# A nanobody against nucleic acid binding protein 2

The target is nucleic acid binding protein 2 from Sarcopterygii, possibly a single domain of it: LLKMTTETFVKDIKPGLKNLNVIFIVLETEQRNISKTKDGHEVRTCKVADKTGSINISVWDDIGSLIQPGDIIRLTKGYASVFKGCLTLYTGRGGDLQKIGE

The starting nanobody, numbered sequentially along its chain: QVQLVESGGGSVQPGESLRLSCQASGRISELSGVAWYRQAPGKQRELVARISSTGSAAYGDSAWGRFTISRDNTRNTVYLQMTSLNVEDTAVYYCNGERYLSLSPYNYEEYWGRGTQVTVSS

Backbone model:
């Protein structure tokens, strides 16, 4: 059974959108804006982009060390929210981040 | 599969110190993080401390200022140094480890030790 998903361009992402599918390239793996969950997990942001713009994405713990500038990643079932004044993508439950190229 | 084994529990008097150890069967550096939780009778399990794969530590409210989590990769062990113990610290202390299977934070393996008893009483 084949299923087609419609990818959303970065320019069209707004706070509160859910079930987002986005393909982007990693620009920066920021190490400075580290926060923690109640269970002590580290959360940081990475800067990513497509042809239409750039946006942040939240990564947990050492997942950020597995991502390098130039990686092409597909986010499935993402959602968008504002974090510290910046629009940020998150992986939703049942979603994934998948390295699909370089 | 990673197995976690706690040790170092025991009975002490208020004001004394204990050091708990959590030893992994695999390399502890391959876990995304290692945490200590505790559960006293009739209470919910609560976070005591977590140390990330990079060595960054976080502490629960009950542990702040009294406990120190550390990691020794050469001995494949995470430690919890507990000082200024009081009766409210009486609990079973559990070692918890997580390993991510993908870039998603919801795709991980979780490992729990059997626990070690800490009892503080006069």
């Amino acid at each position: 059974l084949l299923k087609m998903t419609t990818e959303t361009f970065v320019k069209d992402i707004k706070p509160g959108l859910k079930n987002l599918n986005v393909i982007f390239i990693v620009l920066e793996t920021e190490q400075r804006n580290i926060s923690k969950t109640k269970d002590g997990h580290e959360v940081r942001t990475c800067k990513v982009a497509d042809k239409t713009g750039s946006i942040n994405i939240s990564v947990w713990d050492d997942i950020g060390s597995l991502i390098q500038p130039g990686d092409i990643i597909r986010l499935t079932k993402g959602y968008a929210s504002v974090f510290k004044g910046c629009l940020t993508l998150y992986t939703g439950r049942g979603g994934d981040l998948q390295k699909i190229g370089e | 599969q990673v197995q976690l084994v706690e040790s170092g529990g025991g009975s002490v008097q208020p004001g004394e110190s204990l050091r708990l150890s959590c030893q992994a069967s695999g390399r502890i550096s391959e876990l995304s993080g290692v945490a200590w939780y505790r559960q006293a009778p009739g209470k919910q399990r609560e976070l005591v401390a977590r140390i990330s794969s990079t060595g960054s530590a976080a502490y629960g409210d009950s542990a702040w200022g009294r406990f120190t989590i550390s990691r020794d990769n050469t001995r494949n062990t995470v430690y919890l140094q507990m000082t200024s113990l009081n009766v409210e610290d009486t609990a079973v202390y559990y070692c918890n480890g997580e390993r991510y299977l993908s870039l998603s934070p919801y795709n991980y393996e979780e490992y729990w030790g059997r626990g070690t008893q800490v009892t503080v009483s006069s």

Every structure and binding effect here is a computer prediction, not a measurement.

## The CDR3 and CDR2 contacts

Our model suggests that Ser104Asp greatly hinders recognition of the target. In the starting design, this CDR3 serine hydrogen-bonds to the backbone of target Gly95 and rests against target Asp96. The mutant cannot be placed reliably, probably because the change sets one carboxylate beside another.

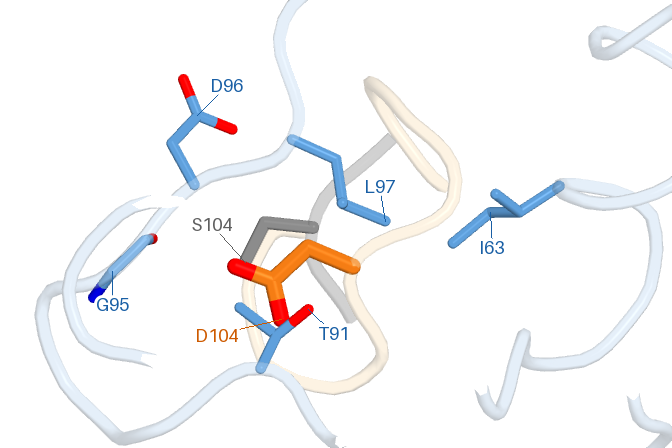
Ser104Asp laid onto the earlier design's pose near target Gly95 and Asp96, with the old side chain gray, the new one orange and target residues blue. These views use one predicted model apiece and draw its polar contacts as dashes; the description keeps to bonds found in a majority of the models.

Variant Tyr100Phe is predicted to be strongly affinity-lowering. Tyr100, also in CDR3, lies against target Asp61 and Ile63 and hydrogen-bonds to the aspartate. Phenylalanine keeps the ring but lacks the hydroxyl, and no dependable complex emerges, which suggests that the hydrogen bond matters.

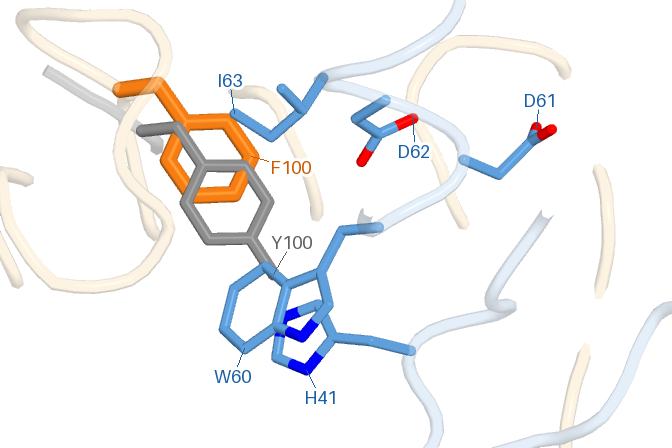
Tyr100Phe with target His41, Trp60, Asp61, Asp62 and Ile63.

Once Ala58Ile is in the sequence, affinity is expected to be lower. The small CDR2 alanine sits against target Lys36. With isoleucine the binding mode is uncertain, perhaps because there is little room for a branched side chain.

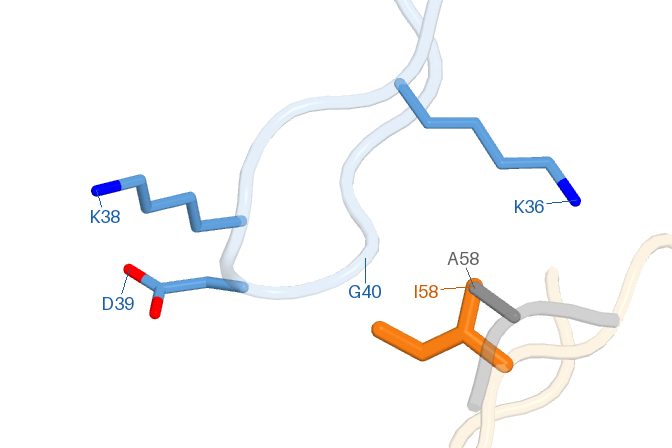
Ala58Ile beside target Lys36, Lys38, Asp39 and Gly40.

Our model suggests that Arg50Lys with Leu103Phe severely hinders recognition. In the starting design, Arg50 of CDR2 lies over target Gly40 and His41, while Leu103 of CDR3 occupies a hydrophobic patch of target Ile63, Leu66, Ile67 and Leu97. The mutant has no convincing placement, and either change could be responsible.

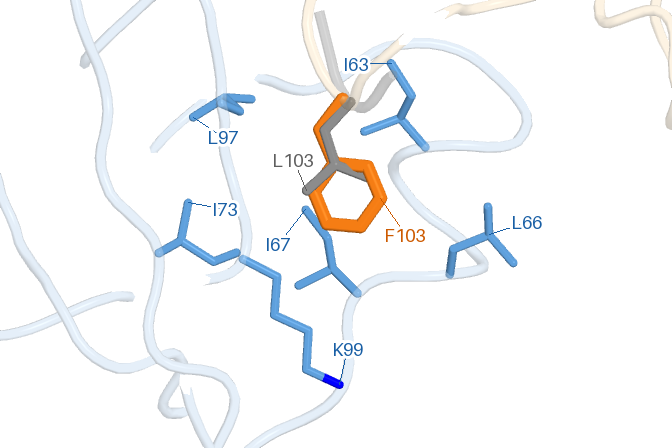
Leu103Phe among target Ile63, Leu66, Ile67, Ile73, Leu97 and Lys99.

Variant Ser53Ala is predicted to be roughly affinity-preserving. Serine and alanine alike only graze target Asp62, so this CDR2 hydroxyl seems to contribute little here. With nothing gained, the starting design remains the running best.

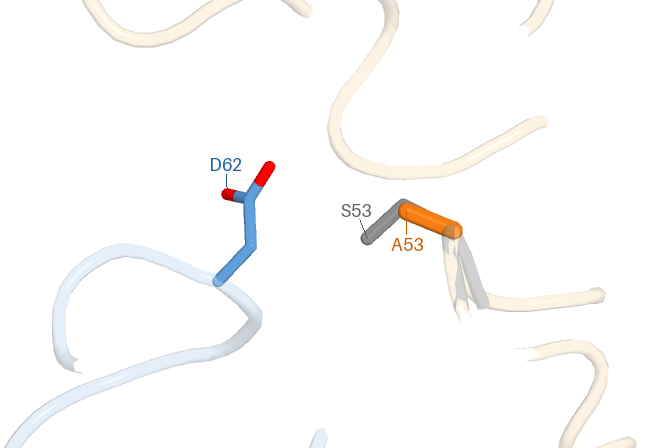
Ser53Ala next to target Asp62.

Once Tyr100Trp and Leu103Phe are in the sequence, predicted affinity is much lower. Tryptophan cannot offer target Asp61 the tyrosine's hydroxyl, and phenylalanine presents a different shape to the hydrophobic patch. No trustworthy complex is available to help separate their effects.

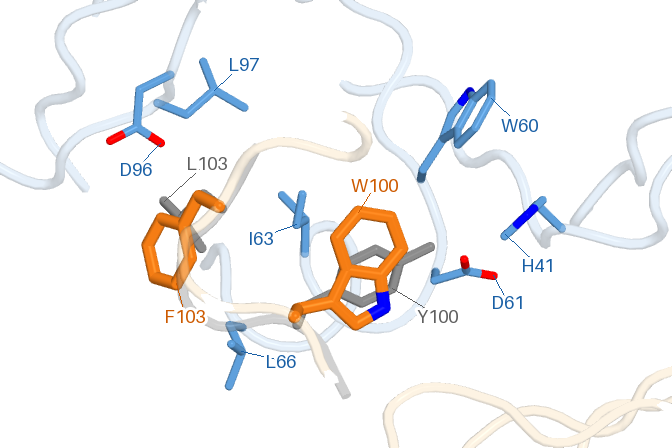
Tyr100Trp and Leu103Phe with target His41, Trp60, Asp61, Ile63, Leu66 and Leu97.

Our model suggests that Tyr100Val greatly hinders recognition. Valine has neither the ring that covers target Asp61 and Ile63 nor a group to hydrogen-bond with the aspartate, and the nanobody's position is left unresolved. As with phenylalanine, a purely hydrophobic side chain appears insufficient.

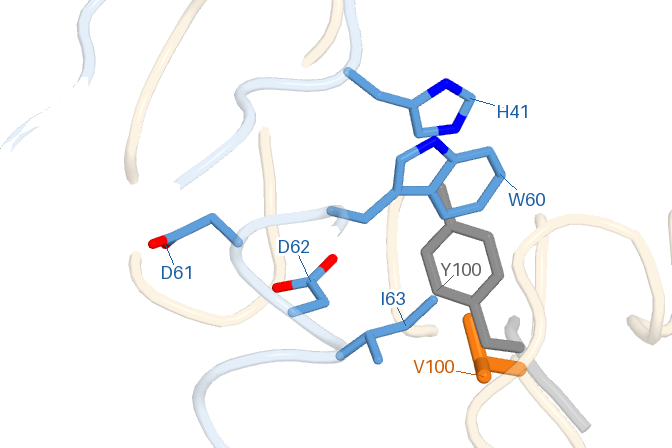
Tyr100Val with target His41, Trp60, Asp61, Asp62 and Ile63.

## The CDR3 tip and its surroundings

The variant combining Ile28Leu, Ala57Pro and Pro105Arg is predicted to be affinity-enhancing, and becomes the running best. Residue 28 in CDR1 makes no consistent contact before or after, and proline at 57 in CDR2 keeps the backbone hydrogen bond to target Lys36. The visible difference is in CDR3, where Pro105 lay against target Trp60 and Thr91. Arginine keeps the Trp60 contact and reaches target Tyr79 with a hydrogen bond. Its long stem and polar tip plausibly suit these aromatic neighbors, though none of the three changes is tested alone.

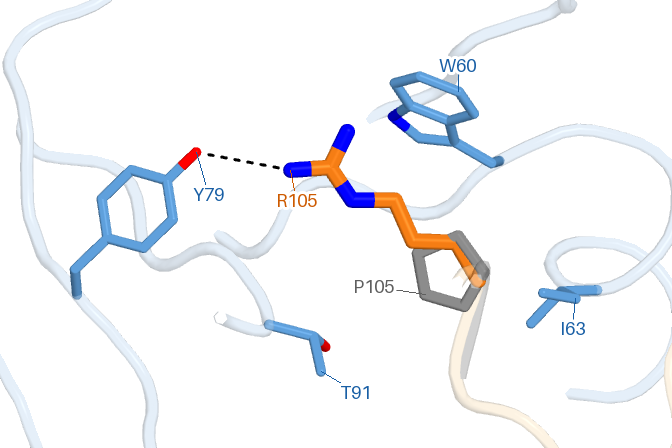
Pro105Arg with target Trp60, Ile63, Tyr79 and Thr91.

Once Arg50Lys, Ser52Asp and Tyr100His are in the sequence, affinity is expected to fall far below that of the running best. There, Arg50 hydrogen-bonds to target His41 and the backbone of target Asp39, Ser52 to target Glu42, and Tyr100 to target Asp61. The mutant finds no reliable arrangement. Lysine has fewer donor groups, aspartate would face a like charge, and histidine has a shorter reach, so any of them could contribute.

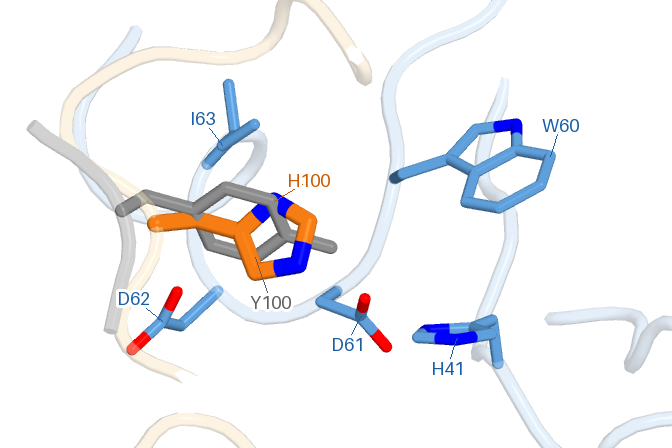
Tyr100His laid onto the earlier design's pose, with target His41, Trp60, Asp61, Asp62 and Ile63.

Our model suggests that Tyr106His enhances recognition, and it is carried forward. The CDR3 tyrosine lay along target Thr91, Gly92 and Arg93. Histidine keeps those contacts and adds a hydrogen bond to the Thr91 backbone, although binder Leu103 loses touch with target Ile67. A smaller ring with its own polar atoms seems well matched to this accessible stretch of backbone.

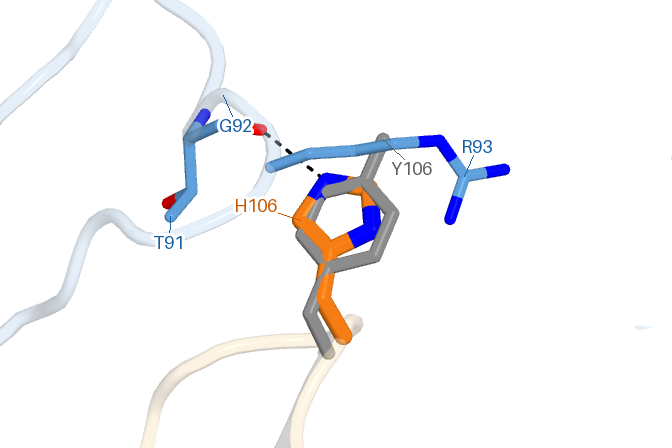
Tyr106His against target Thr91, Gly92 and Arg93.

Variant Leu103Ile is predicted to be strongly affinity-lowering. Leucine touches target Ile63, Leu66 and Leu97, and isoleucine adds target Ile67, Ile73, Gln98 and Lys99. But the whole nanobody shifts. It makes some new contacts, including a hydrogen bond from Ser104 to target Asp96, while losing those from Tyr100 to target Asp61 and from Glu98 to target His41. Branching close to the backbone may force this repositioning, at a cost the extra packing does not repay.

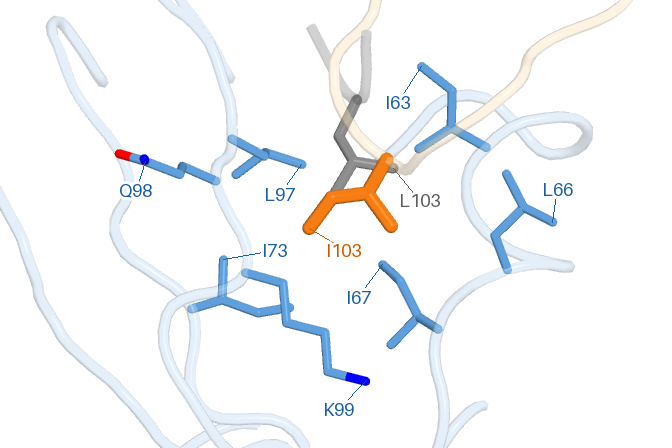
Leu103Ile among target Ile63, Leu66, Ile67, Ile73, Leu97, Gln98 and Lys99.

Once Ser104Asp and Arg105Gln are in the sequence, predicted affinity is much lower, and the mutant cannot be docked with confidence. The changes replace the serine bonded to the target's Gly95 backbone and the arginine spanning target Trp60 and Tyr79. Ser104Asp was very damaging alone in the starting design, so we learn little about glutamine.

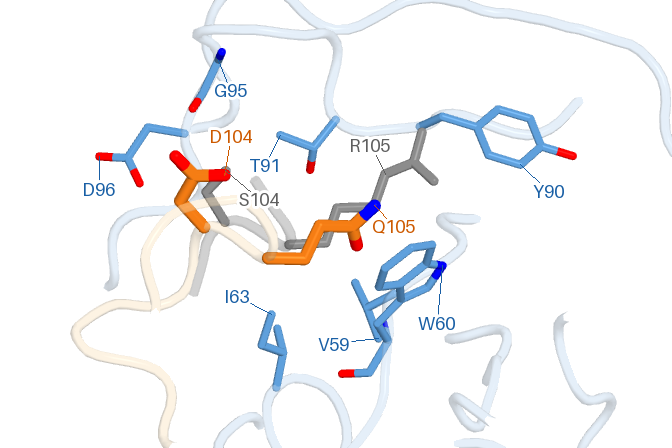
Ser104Asp and Arg105Gln with target Trp60, Tyr90, Thr91, Gly95 and Asp96.

## The hydrophobic patch and the polar rim

Our model suggests that Glu98Arg with Leu103Trp greatly enhances recognition, making this mutant the running best. Glu98 in CDR3 hydrogen-bonded to target His41 but sat close to the like charge of target Asp61. Arginine removes that pairing and now leans on His41. Tryptophan keeps the leucine's contacts and extends to target Ile67, Ile73 and Lys99, much as isoleucine did, but here Tyr100 retains its bond to Asp61. Binder Ser32 also gains a hydrogen bond to the backbone of target Asp62, and binder Arg50 gains one to His41. Charge relief and fuller coverage of the patch are both plausible causes, and the paired changes leave their shares unknown.

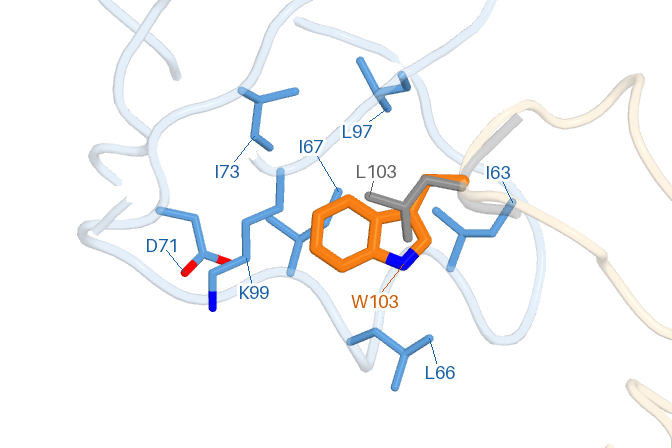
Leu103Trp among target Ile63, Leu66, Ile67, Asp71, Ile73, Leu97 and Lys99.

The variant with Ala58Val and Tyr100Phe is predicted to be strongly affinity-lowering. Ala58 now only brushes target Lys36 and Gly40, while Tyr100 still bonds to target Asp61. The mutant yields no credible complex. Losing the hydroxyl was enough to do this in the starting design, so valine's own effect is unclear.

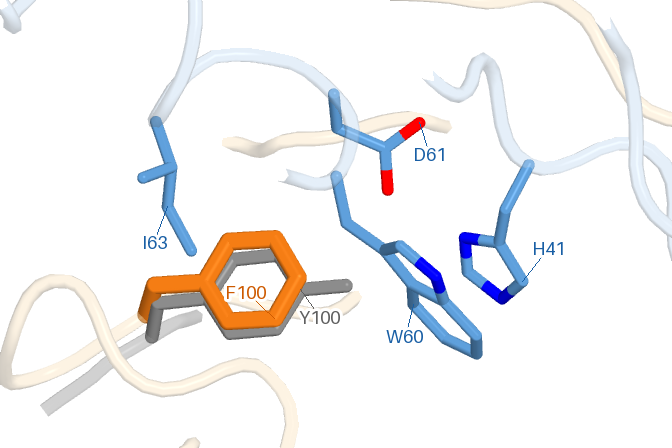
Tyr100Phe with target His41, Trp60, Asp61 and Ile63.

Once Arg105Ile is in the sequence, affinity is expected to be far lower. In the running best, Arg105 lies against target Trp60 and Tyr90 and hydrogen-bonds to target Tyr79 and the Thr91 backbone. Isoleucine can make neither bond, and the binding mode becomes uncertain. Since proline served here in the starting design, a poor fit of the branched side chain may matter as well.

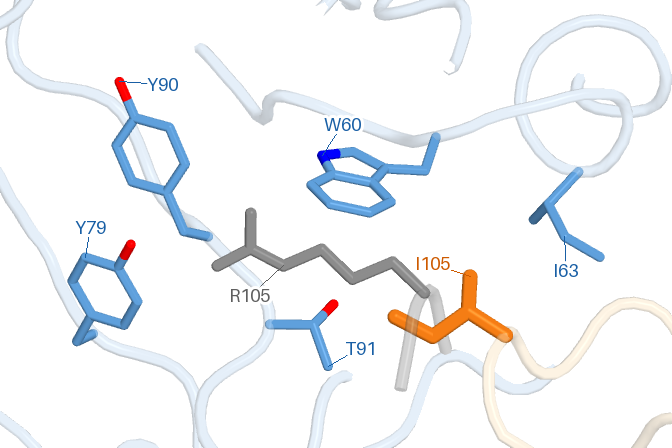
Arg105Ile with target Trp60, Ile63, Tyr79, Tyr90 and Thr91.

Our model suggests that Ser52Ile with Ser56Trp severely hinders recognition. In the running best, these CDR2 serines skim target Glu42 and hydrogen-bond to target Lys36, respectively. Isoleucine now presses against target Glu42 and Asp61, while tryptophan gives up the Lys36 bond and only grazes Glu42. Binder Ala58 settles against target Gly40, but binder Ser32 loses its packing and backbone hydrogen bond with target Asp62. Together, the bulky nonpolar groups seem ill suited to this charged rim.

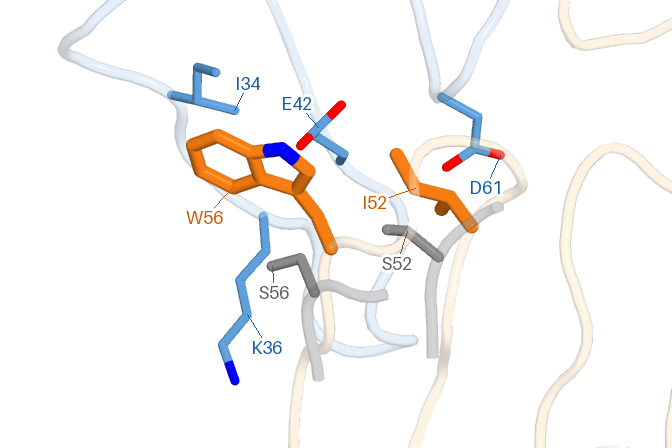
Ser52Ile and Ser56Trp with target Ile34, Lys36, Glu42 and Asp61.

## The whole interface

The best design overall carries Ile28Leu, Ala57Pro, Glu98Arg, Leu103Trp, Pro105Arg and Tyr106His. It is predicted to bind far better than the start, with a confidently modelled interface.

Its sequence is: QVQLVESGGGSVQPGESLRLSCQASGRLSELSGVAWYRQAPGKQRELVARISSTGSPAYGDSAWGRFTISRDNTRNTVYLQMTSLNVEDTAVYYCNGRRYLSWSRHNYEEYWGRGTQVTVSS

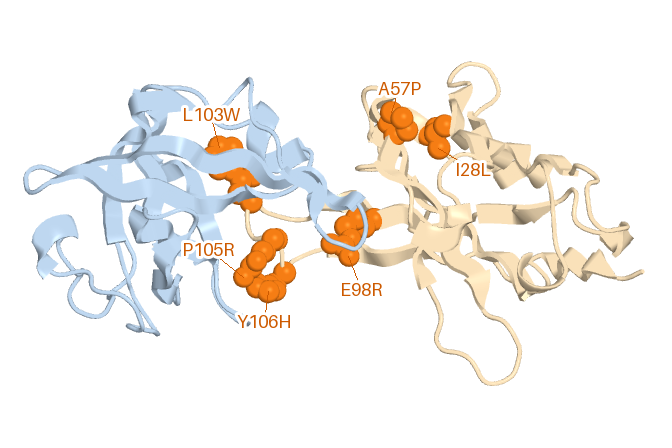
The final complex, with the target pale blue, the binder pale orange and the side chains that differ from the start as orange spheres.

The predictions favor a binder that leads with CDR3. They keep tyrosine at 100, where its hydroxyl can reach target Asp61, and every mutant replacing it fares much worse. They favor tryptophan at 103, across the target's hydrophobic patch from Ile63 to Leu97, paired with arginine at 98 in place of an acid near target Asp61. Arginine at 105 suits the target's Trp60, Tyr79 and Tyr90, and histidine at 106 suits its Thr91 backbone.

Around this core, the favored design keeps small polar side chains facing charged target residues: Ser32 and Ser53 at Asp62, Ser56 at Lys36, and Ser102 and Ser104 at Asp96. Binder Arg50 holds the target's Asp39 to His41 segment, with framework Leu47 alongside, though neither is tested alone.

The predictions disfavor aspartate at 104, isoleucine at 58, 103 or 105, and bulky hydrophobic residues at 52 and 56 together. Added packing appears worthwhile only when the surrounding polar anchors stay in place.